# A nanobody interface on an MGMT family protein from Hallella

A tryptophan near the end of the chain marks one edge of the site studied on this MGMT family protein from *Hallella*. Together with two leucines and an isoleucine, it forms a hydrophobic patch beside a helix rich in charged residues.

Target sequence: MKDAKADKRREFVEAVYDIVRQIPTGRVLTYGQVATLAGCPHHARQVGFWLSRVPEDMHLPCHRVINSAGRLSPVFPEQRERLVQDGVLFKSNGCVDMNRCQWKL

Starting nanobody sequence: QVQLQESGGGLVQAGGSLRLSCAASGNIFSIYSTGWYRQAPGKEREFVAAIFVGGITAYADSVKGRFTISRDNAKNTVYLQMNSLKPEDTAVYYCASNGGTYWGQGTQVTVSS

Co-folded model of the target and the binder:
Amino acid sequence: MKDAKADKRREFVEAVYDIVRQIPTGRVLTYGQVATLAGCPHHARQVGFWLSRVPEDMHLPCHRVINSAGRLSPVFPEQRERLVQDGVLFKSNGCVDMNRCQWKL
Amino acid sequence: QVQLQESGGGLVQAGGSLRLSCAASGNIFSIYSTGWYRQAPGKEREFVAAIFVGGITAYADSVKGRFTISRDNAKNTVYLQMNSLKPEDTAVYYCASNGGTYWGQGTQVTVSS
């Protein structure tokens, strides 16, 4: 029998990847929304942890996941450019225009 | 190996209803989101509805209030209840899981005026 805790962790990671893959071009989700959609609403930090470790060759649109304030990650310098290429709108304070760009589920 | 099989399509008068089913060969609906997509002749495939692992649903604006997605994990089946059908709903409807990694073969829905 396999470790049930490791199986649950793997299922969470797969659910996170599944959700991120589906974020439409021009839309964003928050870390908390991803966690909620994955069935684990208290695991927003774990979403961030696993998204920072996605292999490059998976081609997941991780740039479309941002914090609840609409602020981009300071350690992801390409994120703004990729979001602009997607058609995501920004407010004058540098945050994503969440009213227009948050994927409403 | 995961297989998805759609059923429930057919010909229906405008204003009518149909219920589509998507049955899975494996226990994937507890792990992955599942969605319905449709493609009309000469058009690109478009999103219709999805149900996520946590139970949250999403709908395209064109179908909100008319279509309902649901899931029965015990039967490994996802449903699309389609009410108040319009001729513009005519399309091949596809079930997809894991963000489009797995696709069914599609079922034709035709809505006549």

Residues are numbered sequentially along each chain, without an antibody numbering scheme. All structures and effects on binding described here came from computation, and none was measured.

In the starting model, the nanobody's CDR1 followed the helix: Ile31 rested against target Glu11, Tyr32 lay over Glu14 and Asp18, and Ser33 hydrogen-bonded to Asp18 and Gln22. CDR2 covered the patch, with Phe52 against target Ile19, Leu37 and Trp103, Val53 against Ala38, and Ile56 against Leu37, whose backbone bonded to that of Gly54. In CDR3, Asn98 and the backbone of Gly99 bonded to target Arg21 and Asp18, respectively. Every substitution below was made in the nanobody.

## The CDR1 and CDR2 contacts

The first variant combined Ser33Thr with Ile56Val and ranked far worse than the starting design. Both changes were conservative, adding a methyl group beside target Asp18 and removing one beside Leu37. Yet the complex could not be modelled reliably, leaving no contacts to explain the result.

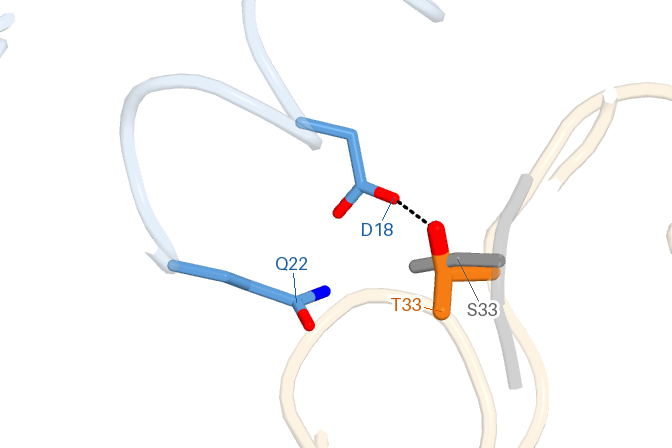
Ser33Thr beside target Asp18 and Gln22, with the old side chain in gray, the new one in orange and target residues in blue. Only one of the repeated predictions is pictured each time, with dashes for its possible hydrogen bonds; the text goes by what most predictions agree on, which may be fewer bonds.

Phe52Tyr with Ile56Lys was predicted to diminish binding sharply, and no dependable binding arrangement emerged. The pair brought a hydroxyl and a positive charge to positions that had touched target Leu37. Polar groups are costly to bury on a hydrophobic surface, so either could have been responsible.

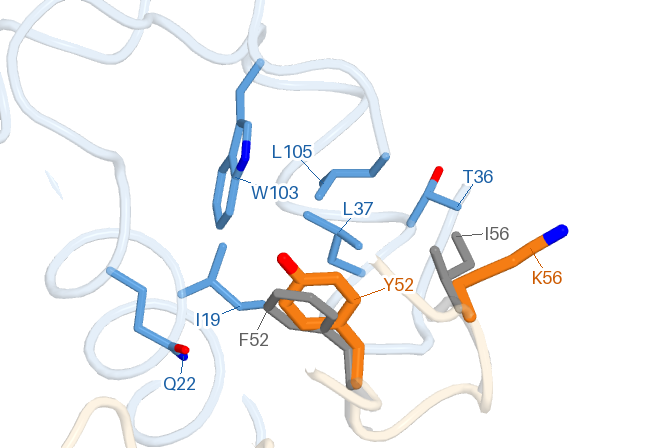
Phe52Tyr and Ile56Lys, overlaid on the earlier design's pose, near target Ile19, Leu37, Trp103 and Leu105.

A variant carrying Ser33Lys, Phe52Leu, Ile56Leu and Gly99Thr also ranked far worse, with its position on the target uncertain. It gave up both the small hydroxyl side chain that had bonded to the helix and the aromatic ring on the patch, although no single loss could be blamed.

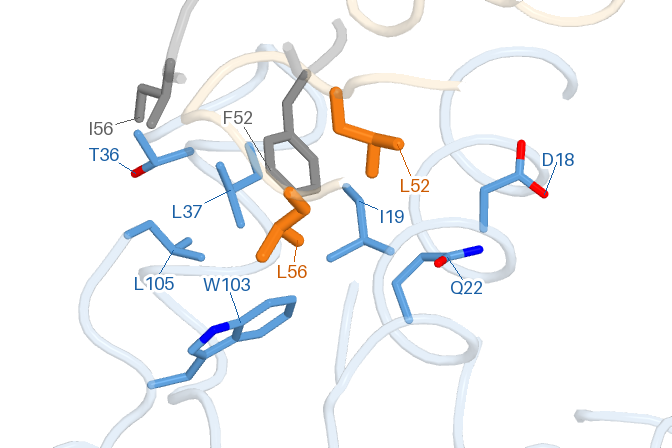
Phe52Leu and Ile56Leu with target Ile19, Leu37, Trp103 and Leu105.

Ser33Thr with Ala58Arg improved predicted binding, and this variant became the best design so far. Thr33 kept serine's hydrogen bonds to target Asp18 and Gln22 while fitting more closely against Gln22. Ala58 had only grazed target Leu105, whereas the longer arginine lay against Trp103, and Phe52 now reached Leu105. These gains apparently outweighed the loss of the hydrogen bonds from Asn98 and Gly99, though neither substitution could be credited alone.

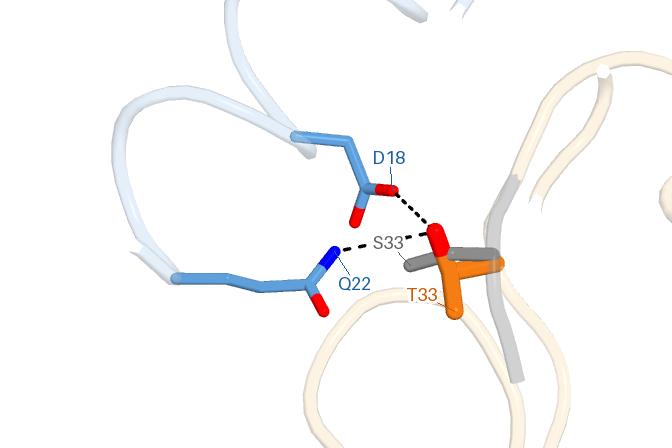
Ser33Thr with target Asp18 and Gln22.

From this new parent, Thr33Ser with Phe52Tyr was expected to give a much weaker binder. No trustworthy complex was obtained. Since serine had been compatible with the starting interface, suspicion fell on the tyrosine hydroxyl, which may have found no partner among target Ile19, Leu37 and Leu105.

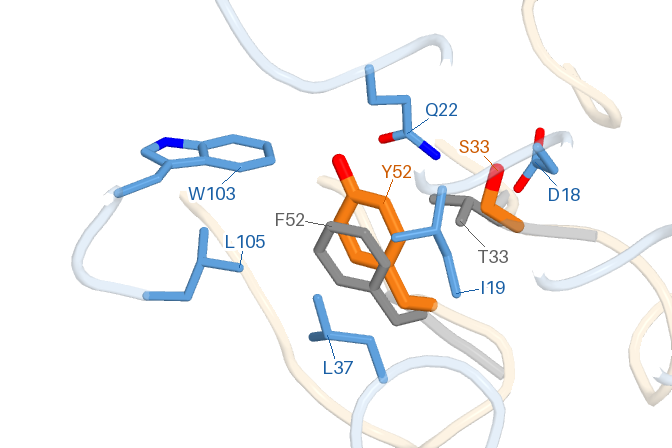
Phe52Tyr and Thr33Ser, superimposed on the earlier design's pose, with target Asp18, Ile19, Gln22 and Leu37.

Arg58Val alone greatly reduced predicted binding. Valine touched target Leu105 instead of Trp103, and Phe52 made the opposite exchange. Arginine can lay its long chain and flat, charged end across an indole ring, and the short, branched valine was perhaps a poor substitute in this position.

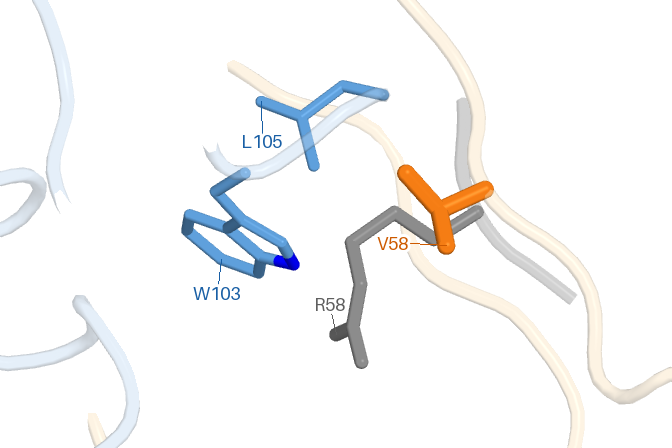
Arg58Val next to target Trp103 and Leu105.

## CDR3 and the neighbouring loops

Tyr32Phe, Thr33Ser, Asn98Gln and Gly99Ser together ranked far worse than the best design so far. Phe32 still covered target Glu14 and Asp18, but lacked the hydroxyl through which Tyr32 had been bonding to Glu14. Ser33 kept its bond to Gln22 and lost those to Asp18. Gln98 gained contact with Gln22, while Ser99 bonded to Asp18 and touched Arg21, but these additions apparently did not make up for the weakened CDR1 network.

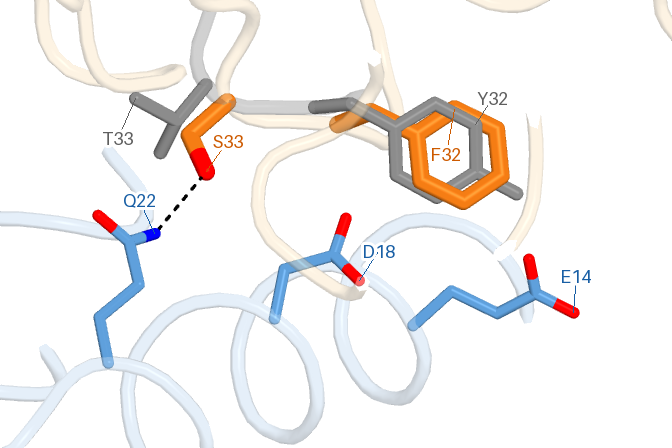
Thr33Ser and Tyr32Phe facing target Glu14, Asp18 and Gln22.

The combination of Ile56Val, Arg58Asn, Asn98Lys and Gly99Tyr was predicted to boost binding, and all four were carried forward. Val56 touched target Leu105 as well as Leu37, and Asn58 settled against Leu105 in place of arginine's contact with Trp103. Lys98 only brushed Asp18. Where Gly99 had offered almost no surface, tyrosine spread across Arg21 and Gln22, a plausible but unisolated source of the gain. Thr33 and Val56, paired in the first variant, were thus acceptable together in this setting.

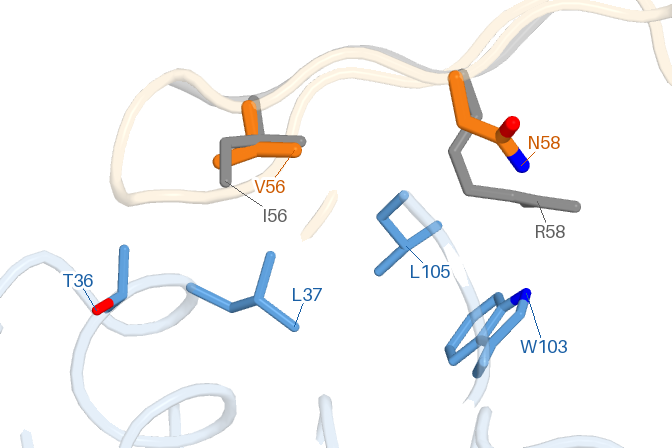
Ile56Val and Arg58Asn with target Thr36, Leu37, Trp103 and Leu105.

Predicted binding fell steeply when Tyr32Asn and Val56Ile were introduced into that design. Asn32 made no consistent contact, giving up tyrosine's bond to target Glu14 and its cover of Glu14 and Asp18. Ile56 retained Leu37 but lost Leu105. Both sides of the interface had therefore given something up.

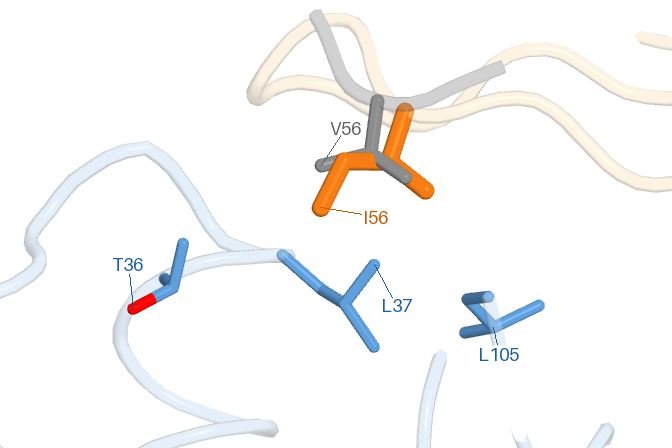
Val56Ile near target Thr36, Leu37 and Leu105.

A variant with Asn27Asp, Ile31Phe, Tyr32Asn and Gly54Trp ranked far worse and could not be placed on the target with confidence. Asn27 had made no lasting contact, but the other changes enlarged the residue at target Glu11, removed the ring at Glu14 and put a bulky side chain where the backbone met Leu37. Crowding at that close approach was one possible cause.

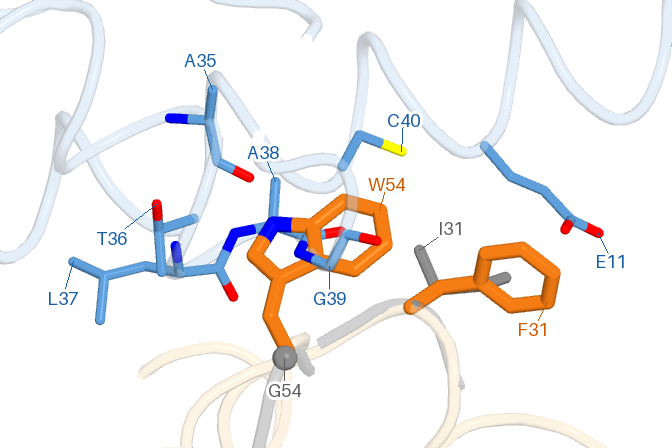
Gly54Trp and Ile31Phe, laid over the earlier design's pose, with target Glu11, Leu37, Ala38 and Gly39.

The single substitution Gly100Arg was predicted to boost binding greatly, giving a new best design so far. Neither glycine nor arginine made a persistent contact with the target, so the contacts did not explain the gain. Arginine may have restricted the flexibility of CDR3 or supplied a longer-range attraction to the acidic residues of the helix.

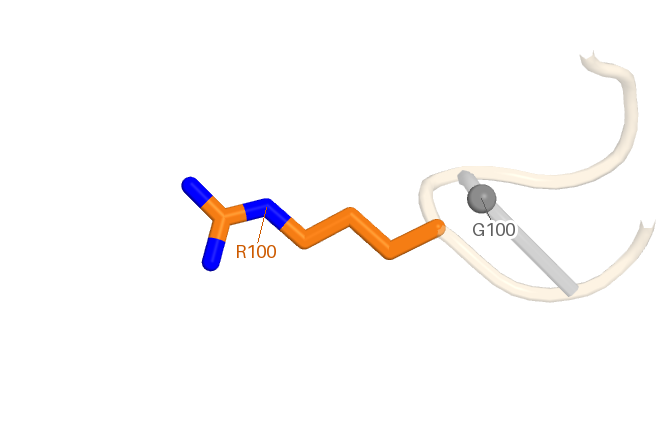
Gly100Arg, with no target residue near enough to be drawn.

## The hydrophobic patch and the charged helix

With Arg100 in place, Phe52Met was expected to yield a far weaker binder. Phenylalanine had been touching target Ile19, Leu37, Trp103 and Leu105, whereas the methionine variant produced no reliable complex. Because methionine is also hydrophobic, this isolated change suggested that the shape and rigidity of the ring mattered.

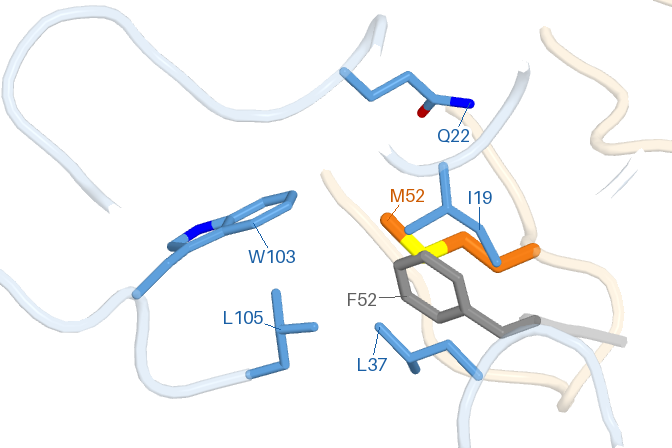
Phe52Met among target Ile19, Gln22, Leu37, Trp103 and Leu105.

Ile31Val, Tyr32Phe, Thr33Ser and Phe52Trp jointly ranked far worse. Most contacts survived: Val31 still met target Glu11, and Trp52 covered the whole patch and reached Gln22. However, Phe32 could not bond to Glu14, and Ser33 kept its hydrogen bonds but lost threonine's snug fit against Gln22. Those losses, or an awkward fit of the larger ring, could have accounted for the result.

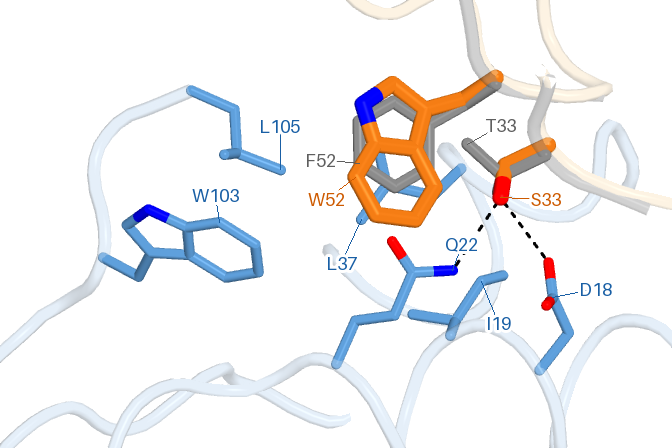
Phe52Trp and Thr33Ser with target Asp18, Ile19, Gln22, Leu37 and Trp103.

Asn58Val on its own was predicted to diminish binding markedly. Both residues touched target Leu105, so the contacts offered no explanation. Valine had now fared badly here in two backgrounds, which hinted that branching close to the backbone suited this position poorly, even beside a hydrophobic partner.

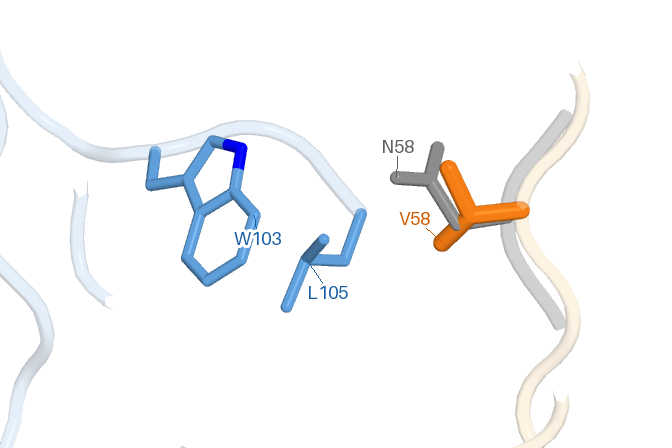
Asn58Val beside target Trp103 and Leu105.

Tyr99Glu strongly reduced predicted binding. Glutamate kept the backbone hydrogen bond to target Asp18 and formed a salt bridge with Arg21, but it also brought a negative charge close to Asp18 and gave up tyrosine's contact with Gln22. In CDR2, the backbone bond between Val53 and target Leu37 disappeared. Repulsion and lost contact probably cost more than the salt bridge returned.

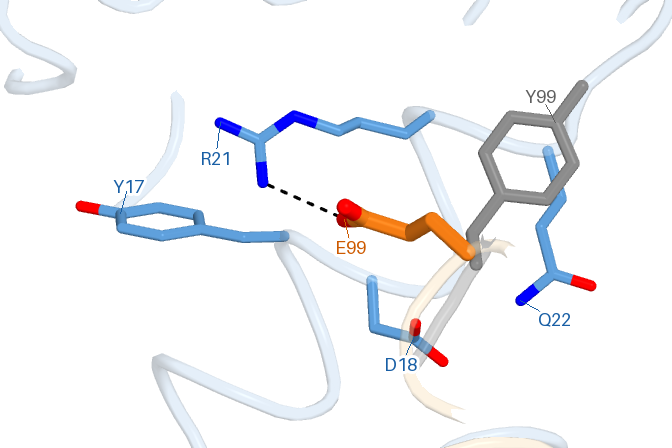
Tyr99Glu with target Tyr17, Asp18, Arg21 and Gln22.

A variant combining Tyr32His, Thr33Tyr, Val53Tyr and Tyr99Ser ranked far worse, and its binding mode remained unresolved. It shrank the side chains that had covered target Glu14 and Arg21 while placing large rings where small residues had met Asp18, Gln22 and Ala38. Lost contact and crowding could both have contributed.

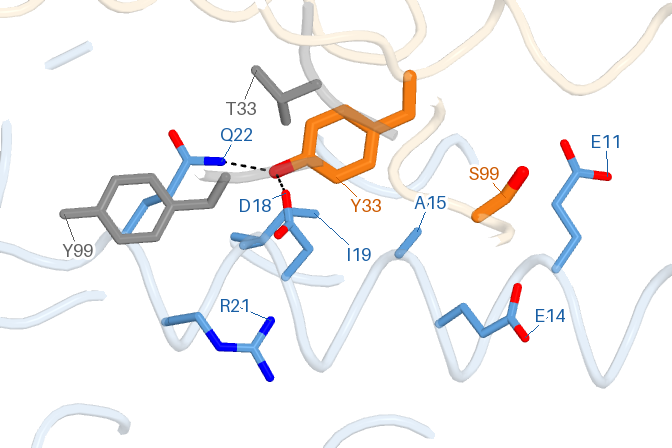
Thr33Tyr and Tyr99Ser along target Glu14, Asp18, Arg21 and Gln22.

## The interface as a whole

The best design overall was the one completed by Gly100Arg. It differed from the start by Ser33Thr, Ile56Val, Ala58Asn, Asn98Lys, Gly99Tyr and Gly100Arg, ranked far better, and had a confidently predicted interface.

Final nanobody sequence: QVQLQESGGGLVQAGGSLRLSCAASGNIFSIYTTGWYRQAPGKEREFVAAIFVGGVTNYADSVKGRFTISRDNAKNTVYLQMNSLKPEDTAVYYCASKYRTYWGQGTQVTVSS

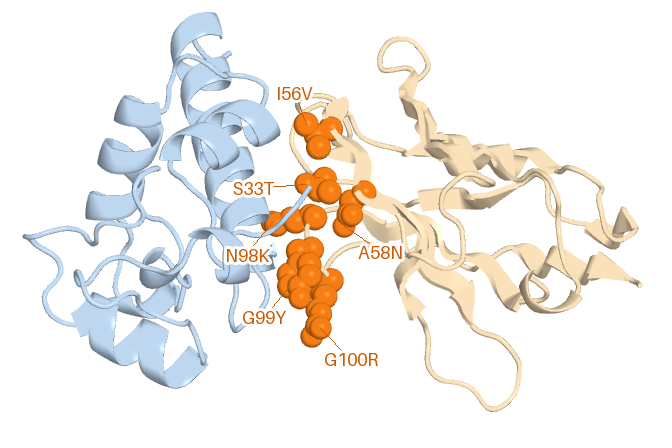
The whole final complex, with the target in pale blue, the nanobody in pale orange and side chains that differ from the start as orange spheres.

On the hydrophobic patch, the predictions favored phenylalanine at nanobody position 52, against target Ile19, Leu37, Trp103 and Leu105. Around it they favored the compact Val53, Gly54 and Val56, with the backbones of the first two bonding to Leu37. Position 58 accommodated asparagine or arginine, depending on the background.

Along the helix, they favored Ile31 against target Glu11, a tyrosine at 32 able to bond to Glu14, a small hydroxyl side chain at 33, preferably threonine, for Asp18 and Gln22, and a broad, uncharged tyrosine at 99 over Arg21 and Gln22. Arginine at 100 was strongly preferred to glycine despite having no steady partner.

The clearest changes to avoid, each modelled alone, were methionine at 52, valine at 58 and glutamate at 99 beside target Asp18. With less certainty, because they came in combinations, the predictions also disfavored other replacements of Phe52, loss of Tyr32, lysine at 56 and bulky residues at 33, 53 or 54.